The target was an anti-anti-sigma factor from Propionibacteriales.

Target sequence: MRDVEVVDRGSHEIVVFLRGDIDDAMEHDLRAALREIALLEEINDLDRVVVDARDVTTMGRAGLCFLLNLERYGEGRFEVDLSALSRPALRALERSHWHHLPVEA

Starting nanobody sequence, numbered sequentially along the chain: QVQLQESGGGLVQPGGSLRLSCAASGSITDIYLVGWYRQAPGKQREPVAISTEDGETYYAEPVKGRFTISRDNAQNKVYLQMNSLKPEDTAVYYCWLLDLGTFERSWGQGTQVTVSS

Computed backbone of the complex, before any changes:
Amino acid sequence: MRDVEVVDRGSHEIVVFLRGDIDDAMEHDLRAALREIALLEEINDLDRVVVDARDVTTMGRAGLCFLLNLERYGEGRFEVDLSALSRPALRALERSHWHHLPVEA
Amino acid sequence: QVQLQESGGGLVQPGGSLRLSCAASGSITDIYLVGWYRQAPGKQREPVAISTEDGETYYAEPVKGRFTISRDNAQNKVYLQMNSLKPEDTAVYYCWLLDLGTFERSWGQGTQVTVSS
Repeated sequence: MRDVEVVDRGSHEIVVFLRGDIDDAMEHDLRAALREIALLEEINDLDRVVVDARDVTTMGRAGLCFLLNLERYGEGRFEVDLSALSRPALRALERSHWHHLPVEA
Repeated sequence: QVQLQESGGGLVQPGGSLRLSCAASGSITDIYLVGWYRQAPGKQREPVAISTEDGETYYAEPVKGRFTISRDNAQNKVYLQMNSLKPEDTAVYYCWLLDLGTFERSWGQGTQVTVSS
């Protein structure tokens, strides 16, 4: 199973669900999700994007690039909340040294 | 990095039409959102129209039914056809794009549109 879903929660908040095996086969779907988030920001000024990745079983390069691009796009525009990662997703971020992602508090 | 140049602005009477053009210095094919923003004096820059890389279009409510965005990927141009112009459409209009690979924005320098009797 592999899935990405963008849900507008209202009040200038979006939740992005990532589920299953987030690998290079999802590159098109992840790019489409970033595109949708960008449209919503450009139309409606977002405050916050929450990444809910509790159901991620593996996180490959495409998933890591998605998170990096989302953080980069959100800088100066909206907060990106990465507090809801599965253990496999968290380990992938730690191994990649993907920049200045927050250490869990 | 893509550079953008607007043209086609000017002075027009209410009810008139203008066509704005935006020339891009590089390919604007399947990795860009492109569009138009406007800024009236003393106001924040606001979105007007967006064209997605796959041909969908989005419009701000005040311009729906009057403005049409189009893109010509072969010539690297973006257009805004503005019909039934109103004094409240008076603004500097900016061409804009977002690179979907890097998520960096590029802006043109703007072209003045003035709608006045």

All structures and binding outcomes described here were predicted by computation, and none was measured.

The first variant carried L98Y in CDR3, and the result was poorer predicted binding. Binder L98 had rested against target Y73, whereas the tyrosine variant could not be placed reliably on the target. The larger ring may have been hard to accommodate in the starting interface, but there were no dependable contacts to confirm this. The starting sequence remained the working design.

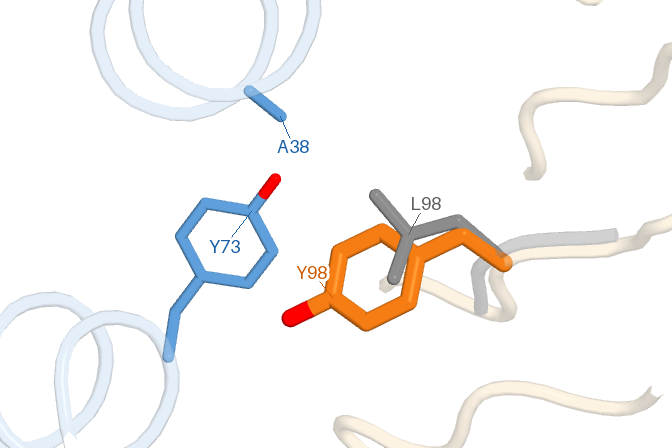
L98Y overlaid on the earlier design's pose, with the old side chain in gray, the new one in orange and target A38 and Y73 in blue. Each close-up shows one of several predicted models, with close polar atoms joined by dashes; the description keeps to bonds found in a majority of the models.

The D54I variant, altered in CDR2, showed better predicted binding. Binder D54 had formed a salt bridge with target R35, and isoleucine packed against that arginine instead. Binder T52 lost its hydrogen bond to R35, E56 its salt bridge and L100 its packing, while binder F103 gained contact with target R72 and a backbone hydrogen bond to target R77. Arginine has a hydrocarbon stem as well as a charged tip, so nonpolar packing, together with the new CDR3 contacts, plausibly outweighed the losses. D54I was carried forward.

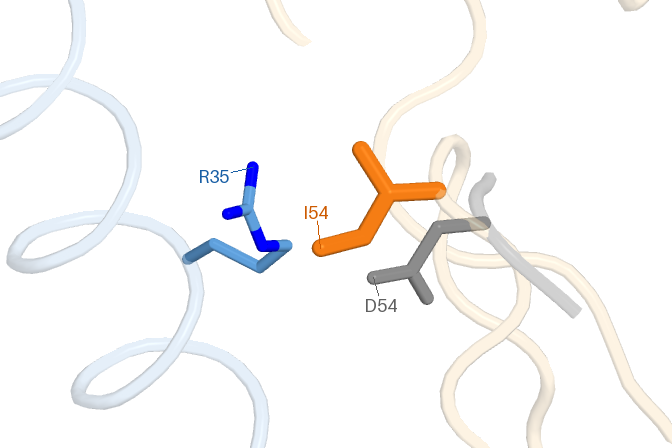
D54I beside target R35.

T102G in CDR3 brought a loss of predicted affinity. Neither threonine nor glycine contacted the target consistently, and a new salt bridge from binder D30 to target R31 did not explain the decline. Glycine may have loosened the loop that presented the neighbouring binder F103.

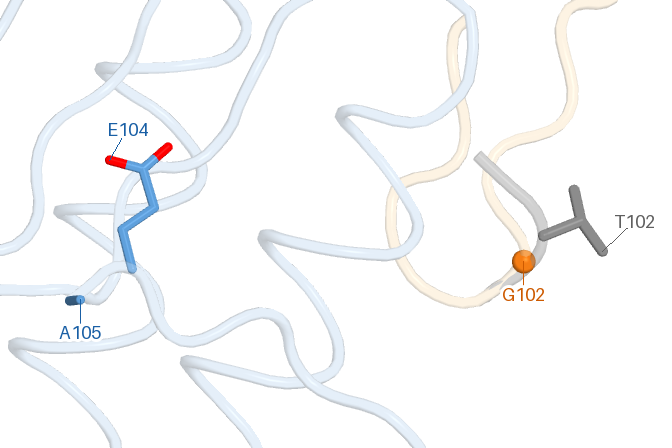
T102G with target E104 and A105.

Built from the working design, the CDR1 variant L33R was predicted to be a far weaker binder. Binder L33 had packed against target A38, and with arginine no dependable binding arrangement emerged. A long, charged side chain was probably ill suited to close packing on this nonpolar part of the helix.

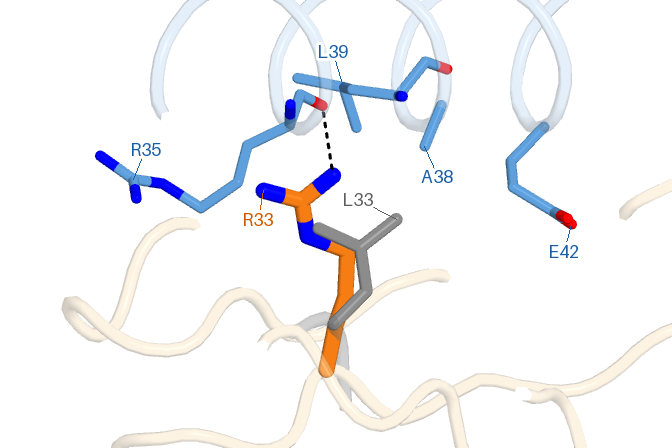
L33R with target R35, A38, L39 and E42.

For Y58V in CDR2, the net result was essentially unaffected predicted binding. Tyrosine had contacted target I43, and valine reached both L39 and I43. Binder L33, P47 and I50 also gained packing on target L39, I43 and E42, respectively. A smaller hydrophobic residue thus appeared adequate, but the added contacts brought no clear benefit, and the working design kept Y58.

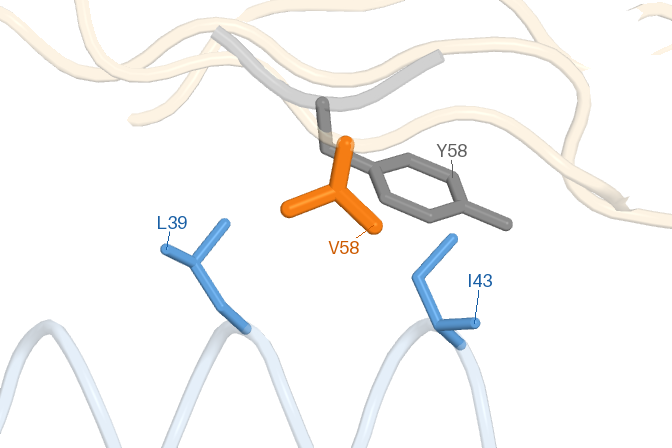
Y58V with target L39 and I43.

The I50V variant, also in CDR2, showed poorer computed binding. Both side chains lay against target L39. Valine is one carbon smaller than isoleucine and may have filled the space less completely, although the contacts themselves revealed no difference.

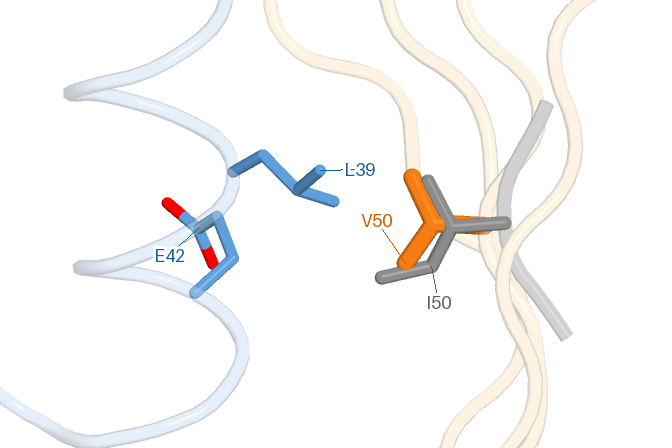
I50V with target L39 and E42.

Y32L in CDR1 gave a gain in predicted affinity. Tyrosine had leaned on target R31, whereas leucine packed against target L34 and R35. Binder D30 gained a salt bridge to target R31, and binder L100 came into contact with target L34. Leucine probably fitted the nonpolar helix surface better, and removing the ring may have freed R31 to pair with the aspartate. Y32L joined D54I in the working design.

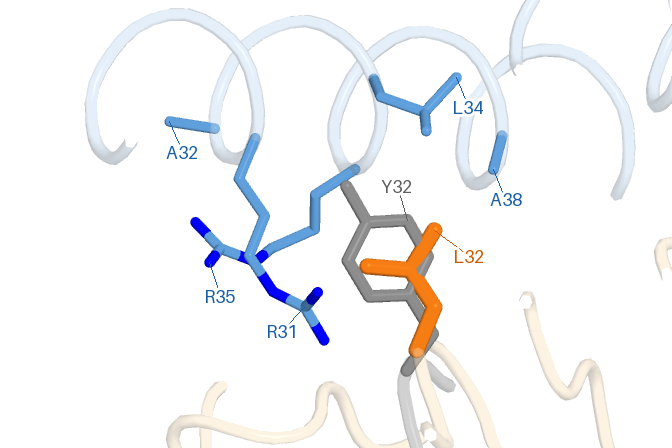
Y32L with target R31, A32, L34, R35 and A38.

The Y58D variant, made from this updated design, was modelled as a much weaker binder. Aspartate contacted target L39 as well as I43, the tyrosine's partner. Binder L32 gained packing on target A38, and binder L33 on target L39 and E42, but binder L100 no longer packed on target L34, nor binder R105 on target E42. Since valine had been tolerated here earlier, the likely cause was the cost of placing a charge against hydrophobic residues, more than the loss of the ring.

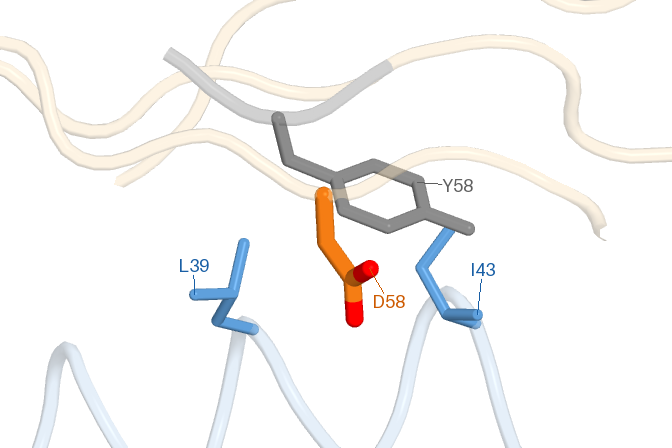
Y58D with target L39 and I43.

The outcome for L33E was far poorer predicted binding. Leucine had sat against target A38, and the glutamate variant yielded no trustworthy model of the complex. With both charges now disfavored, binder position 33 appeared to need nonpolar character.

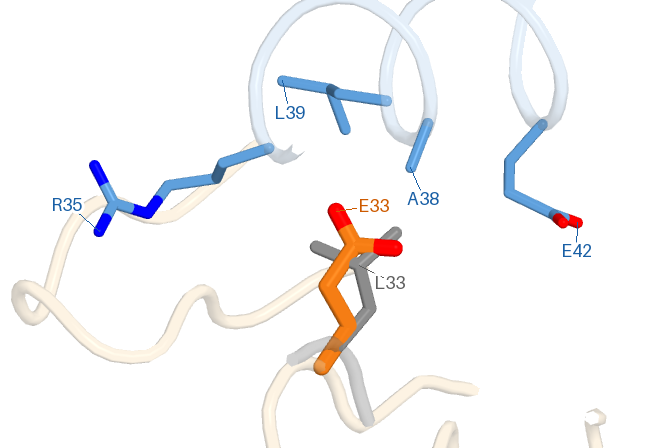
L33E overlaid on the earlier design's pose, with target R35, A38, L39 and E42.

The CDR3 variant R105Q showed reduced predicted binding. Binder R105 had formed salt bridges with target E41 and E42 and packed on E42, despite lying near the like charge of target R77. Glutamine only grazed E42 and R77, and binder L32 lost contact with target L34. Pairing with the acidic residues was apparently worth more than relief from the nearby repulsion.

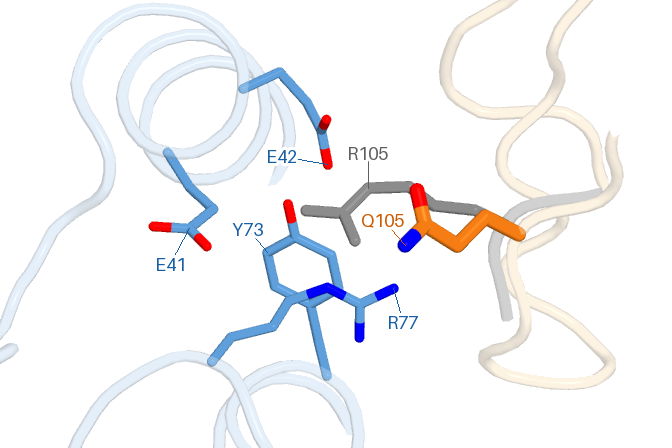
R105Q with target E41, E42, Y73 and R77.

D30E in CDR1 led to a drop in predicted affinity. The aspartate's salt bridge to target R31 disappeared, and glutamate found no lasting partner. Binder E53 also lost its bridge to R31, and binder L100 its contact with target L34. Because the charge was unchanged, the pairing probably depended on the shorter side chain's geometry.

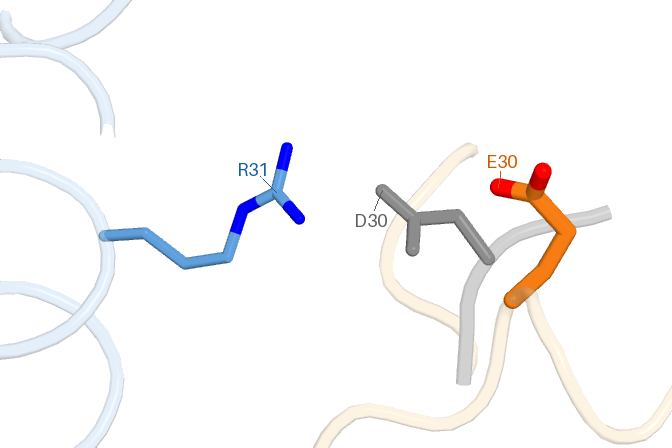
D30E beside target R31.

The I54D variant restored the original aspartate to the working design and was predicted to bind more weakly. Packing on target R35 gave way to a salt bridge again. Binder L33 gained contact with target L39 and E42, and binder I50 with E42. However, the bridge from binder E53 to target R31 was lost, as was the packing of binder L100 and R105 on target L34 and E42, respectively. This supported a preference for nonpolar contact at position 54, and isoleucine was retained.

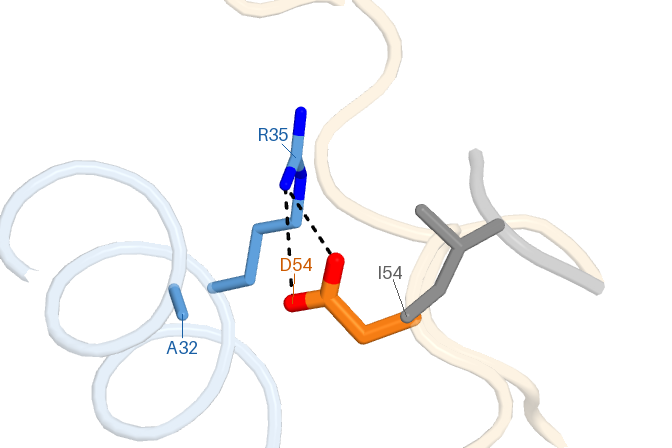
I54D with target A32 and R35.

For I31N in CDR1, the result was weaker computed binding. Binder I31 had only brushed target R31, and asparagine made no persistent contact. Binder F103 gained packing on target L34, but binder L100 lost it, binder R105 stopped packing on target E42, and binder D30 lost its bridge to target R31. The isoleucine may therefore have acted indirectly, by supporting the shape of CDR1.

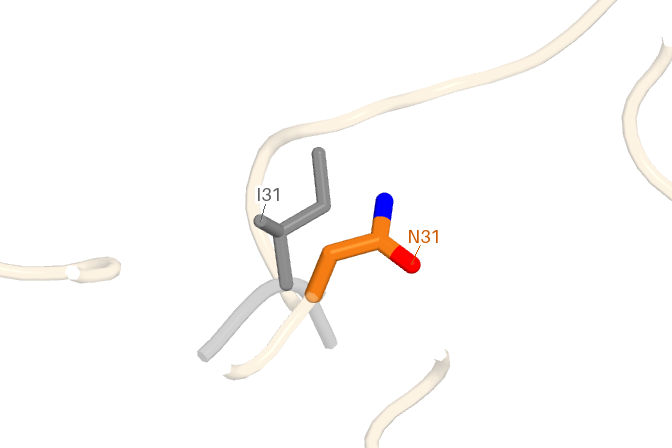
I31N, with no target residue near enough to be drawn.

The CDR2 variant E53D showed about the same predicted binding. Aspartate preserved the salt bridges to target R31 and R35 while giving up the glutamate's packing on R35. Length seemed to matter less here than at binder position 30. The working design kept E53.

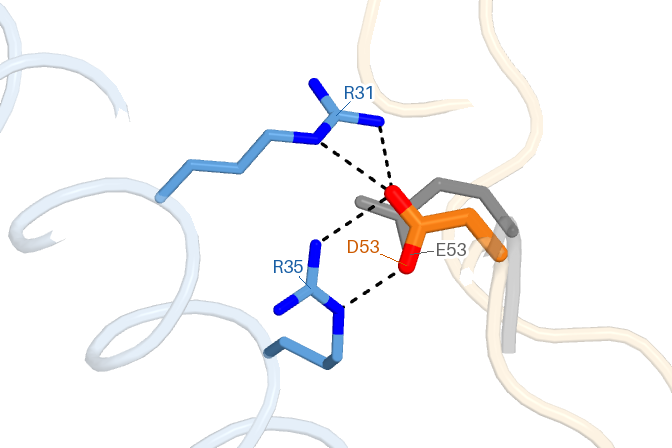
E53D with target R31 and R35.

I54V left predicted affinity roughly level. Valine packed against target R35 as isoleucine had, suggesting that either branched hydrophobic side chain could supply this contact. I54 stayed in place.

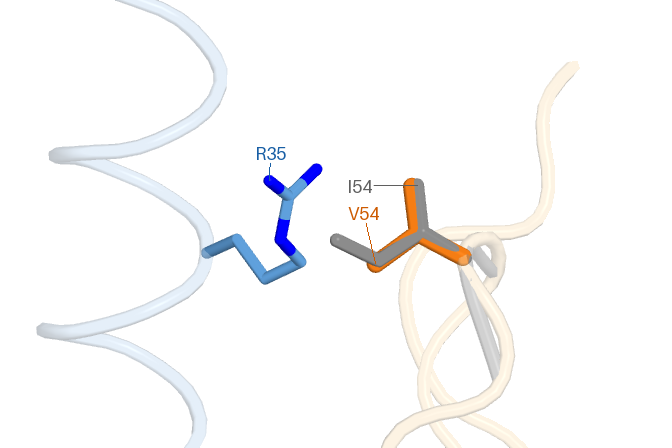
I54V beside target R35.

L98Y was built again, now on the working design containing Y32L and D54I, and was predicted to be the stronger binder. Tyrosine kept the leucine's contact with target Y73. Binder Y58, L100 and F103 gained packing on target L39, N69 and L68, respectively, while binder R105 ceased to pack on target E42. The same substitution had been unfavorable in the starting sequence, so the intervening changes may have settled the interface in a way that admitted the ring. Their separate roles in this reversal were not tested. L98Y was retained.

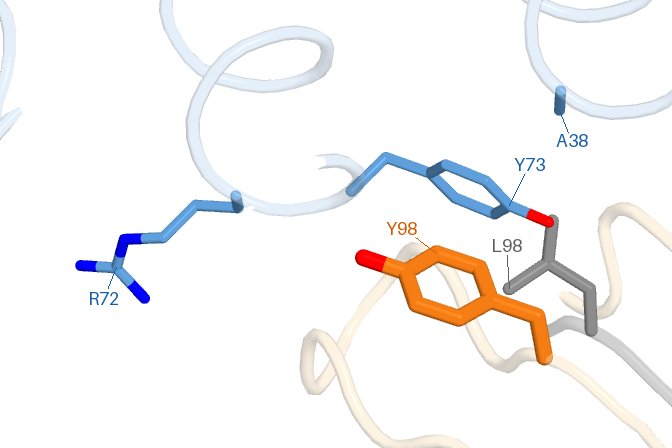
L98Y with target A38, R72 and Y73.

The best design overall combined Y32L, D54I and L98Y. Its interface was modelled with confidence, and its predicted binding was far better than that of the starting nanobody.

Final sequence: QVQLQESGGGLVQPGGSLRLSCAASGSITDILLVGWYRQAPGKQREPVAISTEIGETYYAEPVKGRFTISRDNAQNKVYLQMNSLKPEDTAVYYCWLYDLGTFERSWGQGTQVTVSS

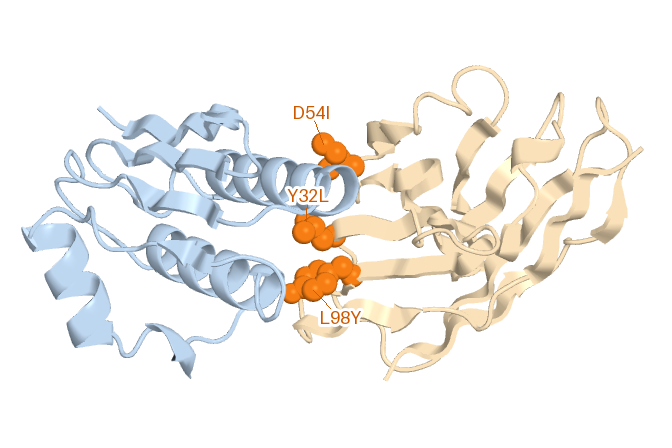
The whole final complex, with the target in pale blue, the binder in pale orange and the side chains changed by Y32L, D54I and L98Y as orange spheres.

Overall, the predictions favored a binder that covered the target's helices with hydrophobic side chains. These included leucine at binder position 32 against target L34 and R35, leucine at 33 against target A38, isoleucine at 50 against target L39, and tyrosine or valine at 58 against target L39 and I43. At position 54, isoleucine or valine suited target R35 better than aspartate did. In CDR3, binder W96 lay on target E42, L100 on target L34 and N69, and F103 on target L68 and R72, although these positions were never varied. Tyrosine at 98, against target Y73, was favored only once L32 and I54 were present.

The favored polar contacts were specific: aspartate at binder position 30 for target R31, either acidic residue at 53 for target R31 and R35, and arginine at 105 for target E42, which also formed a hydrogen bond with the unvaried framework Y37. The predictions argued most strongly against either charge at binder position 33 and aspartate at 58. They also disfavored shortening binder I50, lengthening D30, replacing R105 with glutamine, and introducing asparagine at 31 or glycine at 102, loop positions that mattered despite little direct contact with the target.